Q: The target is the anti-sigma K factor RskA C-terminal domain-containing protein from Sphingomonas sp., or possibly one domain of it: MLVAALGTEKPVPAVFEPATGRLRLAGSPAVAAGRVAQLWVIGGDATPHALGLLGDGDNALVLTGVDAARLVAGATLAVSDEPPGGSPQSTPTGPVVATGALRAV

The starting antibody Fv, numbered sequentially along its heavy (H:) and light (L:) chains, is: VH: QVQLQQSGPGLVKPSQTLSLTCTVAGGSISSSRYYWSWIRQPAGKGLEWIGRIYYDRVTYYNPSLKSRVTISVDTSKNQFSLRLSSVTAEDTAVYYCARTWTFLSKSDDDTDVWGKGTTVTVSS VL: AIRMTQSPSSLSASVGDRVTITCQASQDVFLSLNWYQQKPGKAPKLLIYVASRLATGVPSRFSGSGFGTDFTFTISSLQPEDIATYYCQQDYMYTITFGQGTKLEIK

Backbone model:
């Protein structure tokens, strides 16, 4: 089990189960009206990789293959405020509004 | 290869609106990769970010200036503009336009591009 | 708003010296920290982004490090052309802030 807290003032808890590839967020970081929250993982090379878009309320994603393998202790989850449909680039284009490091529990 | 060409008056009277324009030469203002930014610097002082605009017209402003500032884009003229209302002597500064990135969006091929600056004096 | 505090405010050093400038954020900004160089009468120029990455064409004597709230900018061997004011700048959340600047002079 890996856990992260996304943001600082009102953190969004995230739990990743490596055995199943299941990533669960208890909520979603706030973004501006008409925008979408996009989740990224950032490893030691500081290269962001998209994991999916977040909806209002709780979120559940099932990660497979390379995406699941990037979620290791010390990796950072990040959320950006993006246009509808997510970033038009392979990287965040909107503001990064929350981050949290994954740790083993 | 991309250049930013600034235009606008160097002298503005108190209580009037400062209006500056920045023209993009050698590239397109309609890019999903860049922000178009305004930064100012009073003589002998530090840099102050004013705001930025994305090609879809989403804007972000310095909270201390937000009530007086508007940044806009005109894609037909390949230009973006700054309007700062109700100016005082404290708005006297060099004003820069710049092409910038958000955190993590810069690629190795990208370079920051800045205008040469416009000295604006607010004086009666 | 996230406040950025640079130390020192000014600095005088000899050619060949190692120069270190620090920048402290009032809250966690992760890696969202850039360093700019500004020579007199010129626009700023990006040197370092994402805390530690060199911008294209920037000499390797420049480096950056840090995470969260504490960041360091280093010139390993000062050259005469490095006379400038240096600014840190954060880009976390919705607003951008610059440090107050560090004026670097040659003795």
């Amino acid at each position: 089990m890996l856990v992260a807290a996304l943001g600082t003032e009102k953190p969004v808890p995230a739990v990743f189960e490596p055995a199943t590839g299941r990533l669960r967020l208890a909520g979603s970081p706030a973004v501006a009206a008409g925008r979408v929250a996009q989740l990224w993982v950032i490893g030691g090379d500081a290269t962001p990789h998209a994991l999916g878009l977040l909806g209002d309320g709780d979120n559940a994603l099932v990660l497979t293959g390379v995406d699941a393998a990037r979620l290791v202790a010390g990796a950072t989850l990040a959320v950006s405020d993006e246009p509808p449909g997510g970033s038009p680039q392979s990287t965040p284009t909107g503001p990064v509004v929350a981050t949290g490091a994954l740790r083993a529990v | 290869q991309v250049q930013l060409q600034q235009s606008g008056p160097g002298l503005v009277k108190p209580s009037q609106t400062l209006s500056l324009t920045c023209t993009v030469a050698g590239g397109s203002i309609s890019s999903s990769r860049y922000y178009w930014s305004w930064i100012r610097q009073p003589a002998g002082k530090g840099l102050e970010w004013i705001g930025r605009i994305y090609y879809d017209r989403v804007t972000y402003y310095n909270p201390s200036l937000k009530s007086r500032v508007t940044i806009s884009v005109d894609t037909s003229k390949n230009q973006f503009s700054l309007r700062l209302s109700s100016v005082t002597a404290e708005d006297t500064a060099v004003y820069y336009c710049a092409r910038t990135w958000t955190f993590l969006s810069k690629s190795d091929d990208d370079t920051d591009v800045w205008g040469k600056g416009t000295t604006v004096t607010v004086s009666s | 708003a996230i406040r950025m505090t640079q130390s020192p405010s000014s600095l005088s050093a000899s050619v060949g010296d190692r120069v270190t400038i620090t920048c402290q954020a009032s809250q966690d900004v992760f890696l969202s920290l850039n360093w700019y160089q500004q020579k007199p009468g010129k626009a700023p120029k990006l040197l370092i982004y994402v805390a530690s990455r060199l911008a294209t064409g920037v000499p390797s004597r420049f480096s950056g490090s840090g995470f969260g709230t504490d960041f360091t900018f280093t010139i390993s061997s000062l050259q005469p052309e490095d006379i400038a004011t240096y600014y840190c700048q954060q880009d976390y959340m919705y607003t951008i802030t610059f440090g107050q600047g560090t004026k670097l002079e040659i003795k």

A: All structures and binding effects here come from computed models, not measurements.

Q: Is H:Phe103→Met + L:Phe30→Tyr predicted to harm or help the complex?

A: To harm it greatly, leaving no reliable pose. In the reference, the best design so far, H:Phe103 in CDR-H3 rests on target Val96, and L:Phe30 in CDR-L1 covers target Ile42, Thr76 and Thr99. Losing one ring or adding a hydroxyl to the other could disturb these contacts.

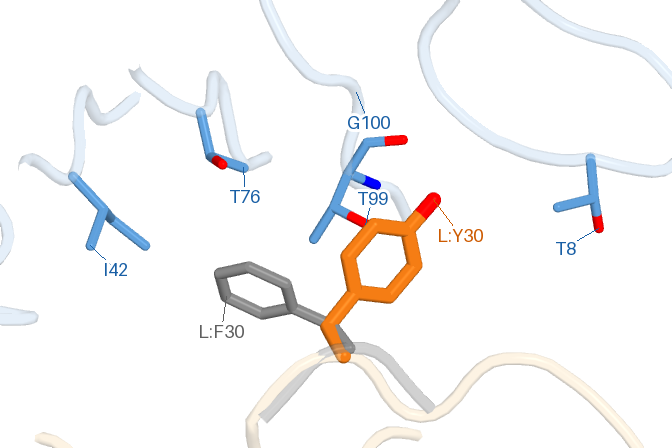
L:Phe30→Tyr is overlaid on the reference pose near target Ile42, Thr76 and Thr99, with the old side chain gray, the new orange and target residues blue. Throughout, dashed lines are the polar contacts of just the one model drawn; the discussion ignores those that don't recur across predictions.

Q: Is H:Tyr54→Thr + H:Tyr60→Arg predicted to bind more weakly or more strongly?

A: Much more weakly, the models suggest, with no dependable placement. In CDR-H2, H:Tyr54 hydrogen-bonds to target Thr93 and H:Tyr60 lies against target Pro95. Threonine is shorter, and arginine replaces a flat ring with a flexible, charged chain; either could be responsible.

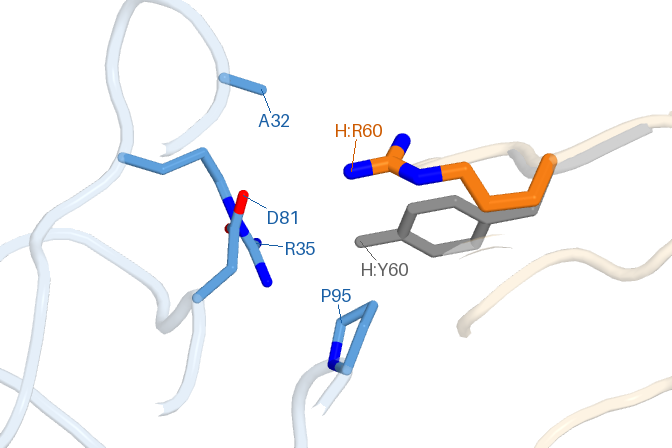
H:Tyr60→Arg is overlaid on the reference pose near target Arg35, Asp81 and Pro95.

Q: Would L:Phe30→Gly compromise the binder's predicted hold?

A: Yes, severely, by prediction; no convincing complex forms. This lone mutation removes the ring covering target Ile42, Thr76 and Thr99, suggesting that this patch of strand surface is an anchor.

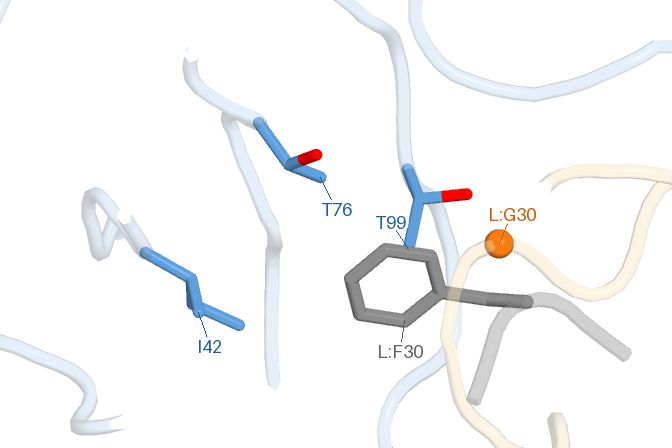
L:Phe30→Gly is shown with target Ile42, Thr76 and Thr99.

Q: Does H:Ser32→Trp + H:Phe103→Val improve complementarity?

A: No, predicted binding worsens sharply and the pose becomes uncertain. H:Ser32 in CDR-H1 touches target Pro88 and hydrogen-bonds to target Gln89. Tryptophan may crowd that loop, while valine may fall short of target Val96.

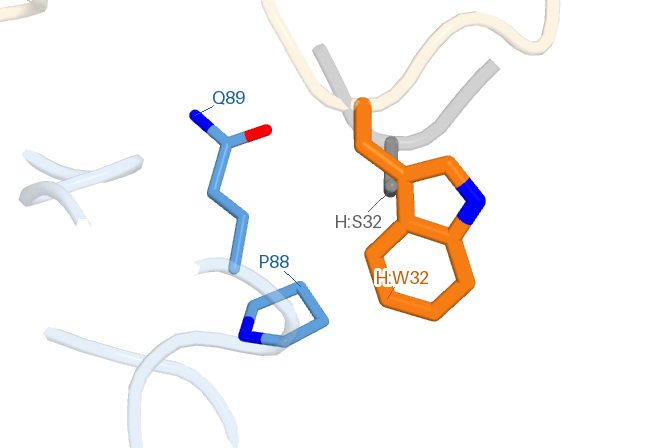
H:Ser32→Trp is shown with target Pro88 and Gln89.

Q: How should L:Ser32→Gly + L:Met93→Arg rank?

A: Far below the reference in predicted binding, without a settled pose. L:Ser32 has no steady target contact, but L:Met93 in CDR-L3 makes a backbone-to-backbone hydrogen bond with target Val96 and leans on target Val97. A charge may suit those valines poorly, though the glycine could also matter.

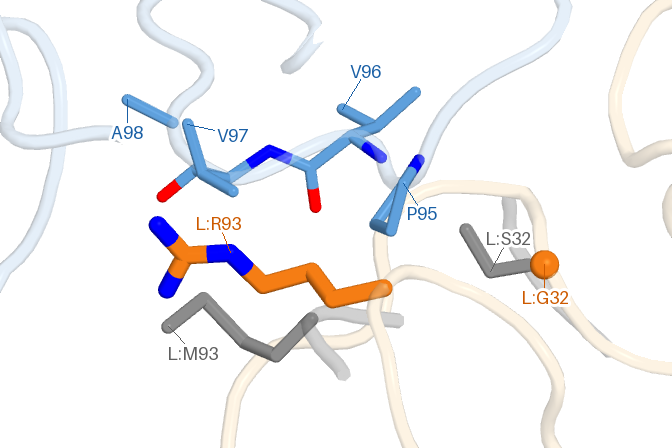
L:Ser32→Gly + L:Met93→Arg is overlaid on the reference pose near target Pro95 to Ala98.

Q: Is L:Met93→Gly harmful or helpful?

A: Helpful, according to the models, and it becomes the reference. Glycine keeps the backbone bond to target Val96 but gives up the packing on target Val97. H:Tyr54 also loses its bond to target Thr93, and L:Tyr92 its packing on target Val96. These losses don't explain the gain; perhaps less bulk lets the backbones pair more comfortably.

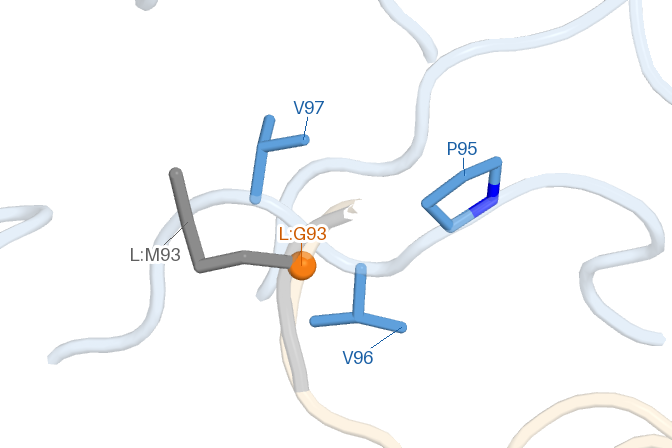
L:Met93→Gly is shown with target Pro95, Val96 and Val97.

Q: Is H:Tyr60→Phe + H:Thr102→Phe + H:Leu104→Tyr + L:Tyr92→Phe expected to bind more weakly or more strongly?

A: More weakly, by prediction, so the reference stays. H:Phe60 still meets target Pro95, and H:Phe102 turns a glancing contact into packing along target Thr93 to Pro95. However, H:Tyr104 loses leucine's contacts with target Pro48 and Pro92. L:Phe92 rests on target Val96 and Val97 but lacks tyrosine's hydrogen bond to the target Thr99 backbone. These losses may outweigh the gains, which include H:Tyr54 recovering its bond.

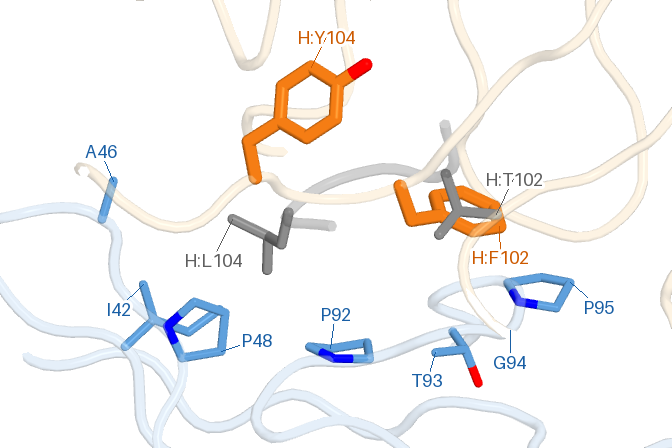
H:Thr102→Phe and H:Leu104→Tyr are shown with target Pro48 and Pro92 to Pro95.

Q: Would H:Arg33→Gln + L:Arg53→Met compromise the modelled hold?

A: Yes, the predicted hold loosens greatly. Either residue at H:33 only grazes target Gln89. L:Arg53 in CDR-L2, however, hydrogen-bonds to the backbone of target Asp45 and Ala46, which methionine cannot do. That is the likelier cause, and new contacts between H:Lys106 and target Thr91 don't compensate.

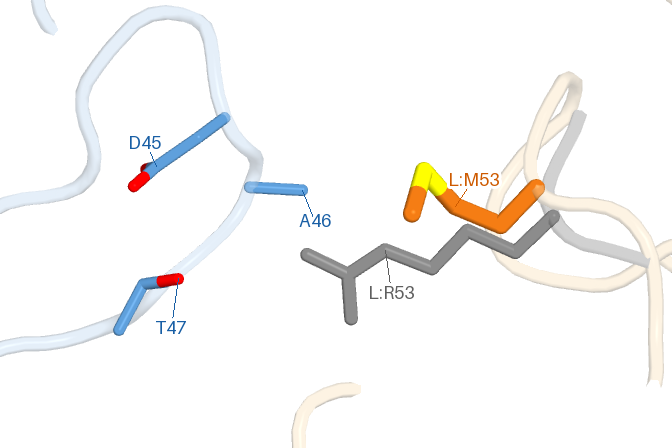
L:Arg53→Met is shown with target Asp45, Ala46 and Thr47.

Q: Does H:Arg33→Phe + H:Tyr60→Leu + L:Phe30→Tyr + L:Tyr92→Asn improve complementarity?

A: No, modelled binding is far worse, with no trustworthy pose. H:Arg33 has little contact to lose, but the other mutations alter the binder's rings resting on target Pro95 and Ile42 and remove the tyrosine bonded to target Thr99. The blame cannot be divided among them.

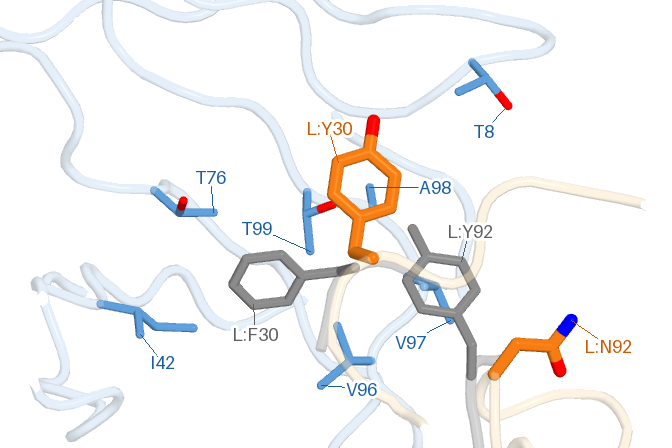
L:Phe30→Tyr and L:Tyr92→Asn are overlaid on the reference pose near target Ile42, Thr76 and Val96 to Thr99.

Q: Where does H:Tyr54→Leu + H:Val58→Leu + H:Tyr60→Phe + L:Phe30→Val rank?

A: Far below the reference, in models that find no firm placement. H:Tyr54 and H:Val58 only brush the target, and phenylalanine at H:60 has already kept the target Pro95 contact in another mutant. Suspicion falls on L:Val30, probably too small to span target Ile42, Thr76 and Thr99.

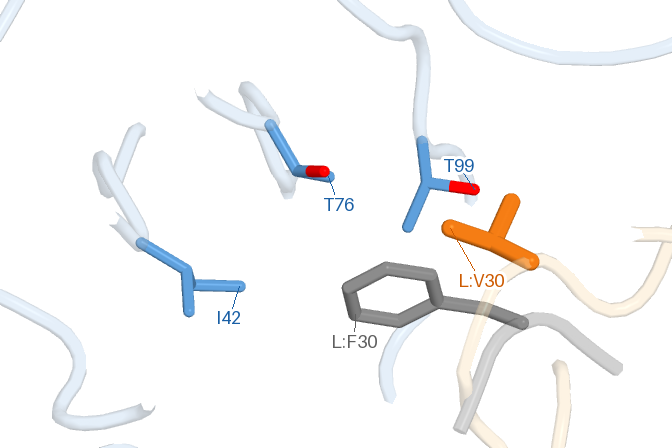
L:Phe30→Val is shown with target Ile42, Thr76 and Thr99.

Q: Does H:Arg33→Thr + H:Arg57→Gly + L:Tyr92→Phe + L:Ile96→Tyr harm or help?

A: It is predicted to do great harm, leaving the pose unresolved. L:Phe92 lacks the hydroxyl for bonding to target Thr99, yet an earlier mutant carrying it still docked. The other positions scarcely contact the target, if at all, so they may act through the binder's loop shapes.

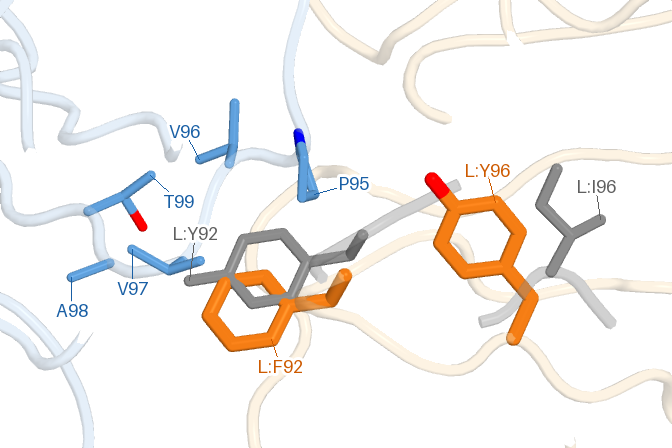
L:Tyr92→Phe and L:Ile96→Tyr are shown with target Pro95 to Thr99.

Q: Is H:Tyr54→Ser + H:Ser107→Gly + L:Leu31→Ile + L:Arg53→Lys predicted to bind more weakly or more strongly?

A: More strongly, the models predict, and all four mutations enter the reference. L:Lys53 keeps a positive charge and the hydrogen bond to the target Asp45 backbone, unlike methionine, though the bond to target Ala46 goes. H:Ser54 gives up faint contacts, H:107 stays clear of the target, and L:Ile31 grazes target Ala46 as leucine did. The contacts don't reveal the source of the gain.

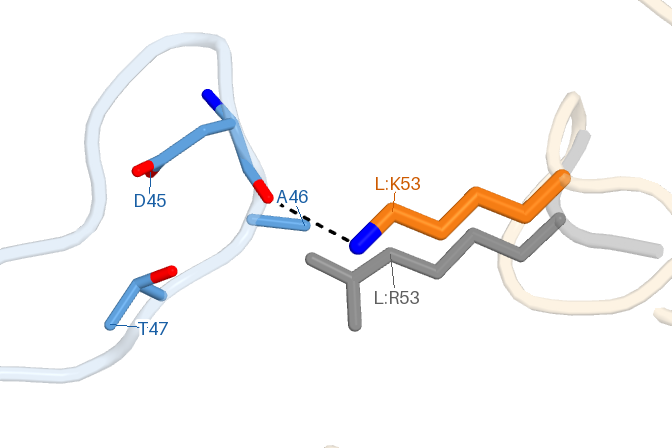
L:Arg53→Lys is shown with target Asp45, Ala46 and Thr47.

Q: Would H:Tyr55→Glu + H:Val58→Tyr + H:Phe103→Leu + L:Tyr92→Ala compromise the computed hold?

A: Yes, badly, in predictions that yield no credible pose. Three rings disappear: H:Tyr55 from target Pro88 and Thr93, H:Phe103 from target Val96, and L:Tyr92 with its bond to target Thr99. Their combined loss plausibly matters, as might the added bulk at H:58 beside target Arg35.

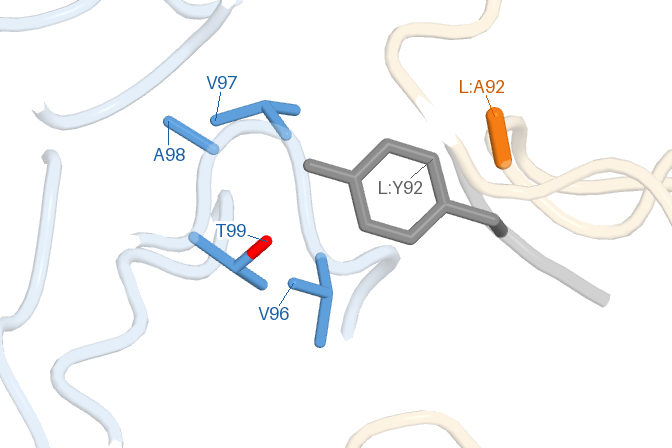
L:Tyr92→Ala is shown with target Val96 to Thr99.

Q: Does H:Trp101→Phe + L:Ser32→Leu improve complementarity?

A: Yes, predicted binding improves, and both mutations join the reference. L:Leu32 lays a nonpolar side chain on target Val96, where serine made no steady contact. H:Phe103 gains target Pro48 and Pro92, and L:Tyr92 gains target Ala98, while H:Leu104 leaves target Ile42 and Pro48. Neither residue at H:101 steadily touches the target, but the smaller ring could assist this repacking, so leucine cannot take sole credit.

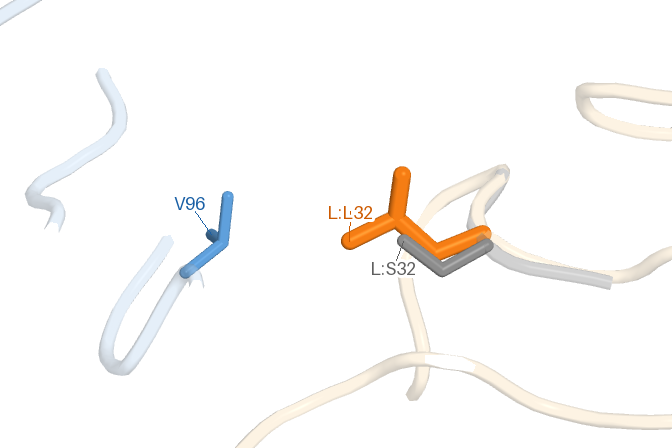
L:Ser32→Leu is shown with target Val96.

Q: How should H:Asp56→Asn + H:Tyr60→Ala + H:Phe103→Leu + L:Tyr92→Gly rank?

A: Far below the reference for predicted binding, with no clear pose. Asparagine removes the charge behind the H:Asp56 salt bridge to target Arg35. The other mutations lift the binder's rings off target Pro95, off target Pro48, Pro92 and Val96, and off target Val97 to Thr99. Any of these losses could contribute.

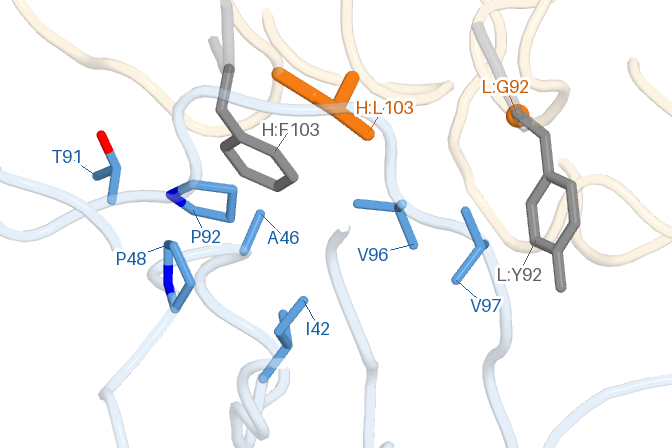
H:Phe103→Leu and L:Tyr92→Gly are overlaid on the reference pose near target Pro48, Pro92, Val96 and Val97.

Q: Which design is best overall?

A: The one carrying H:Tyr54→Ser + H:Trp101→Phe + H:Ser107→Gly + L:Leu31→Ile + L:Ser32→Leu + L:Arg53→Lys + L:Met93→Gly. It is predicted to bind far better than the start, with a confidently modelled interface.

Its sequence is: VH: QVQLQQSGPGLVKPSQTLSLTCTVAGGSISSSRYYWSWIRQPAGKGLEWIGRISYDRVTYYNPSLKSRVTISVDTSKNQFSLRLSSVTAEDTAVYYCARTFTFLSKGDDDTDVWGKGTTVTVSS VL: AIRMTQSPSSLSASVGDRVTITCQASQDVFILLNWYQQKPGKAPKLLIYVASKLATGVPSRFSGSGFGTDFTFTISSLQPEDIATYYCQQDYGYTITFGQGTKLEIK

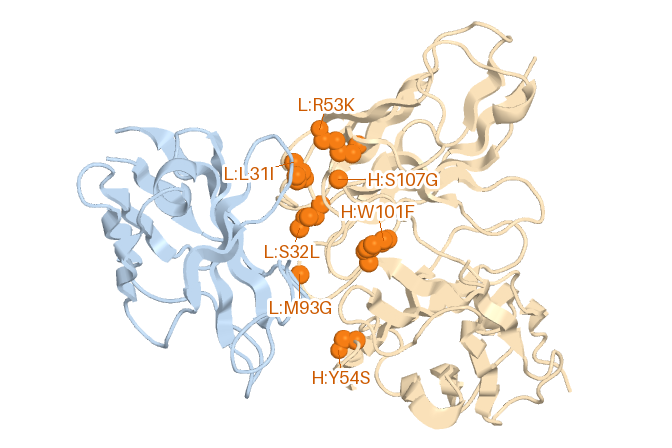
The whole final complex has the target pale blue, the binder pale orange and the side chains that differ from the start as orange spheres.

Q: What does this target want from a binder?

A: The predictions favor aromatic and nonpolar cover along target Pro92 to Thr99 and the neighboring strands. L:Phe30 has the most direct support. H:Tyr60, H:Phe103 and L:Tyr92 also appear important, although they were only changed in combinations. Target Val96 suits a leucine at L:32 and backbone pairing at L:93, where glycine beats methionine.

Around this patch, the models favor a positively charged hydrogen-bond donor at L:53 near target Asp45. The best design also keeps H:Asp56 paired with target Arg35, small polar H:Ser32 and H:Thr102 bonded to target Gln89, H:Tyr35 bonded to the target Thr93 backbone, and L:Tyr94 bonded to target Asp81.

The predictions argue against shrinking L:Phe30 and, less directly, against stripping the other anchoring rings, losing the L:Tyr92 hydroxyl, making L:53 nonpolar or placing a charge at L:93.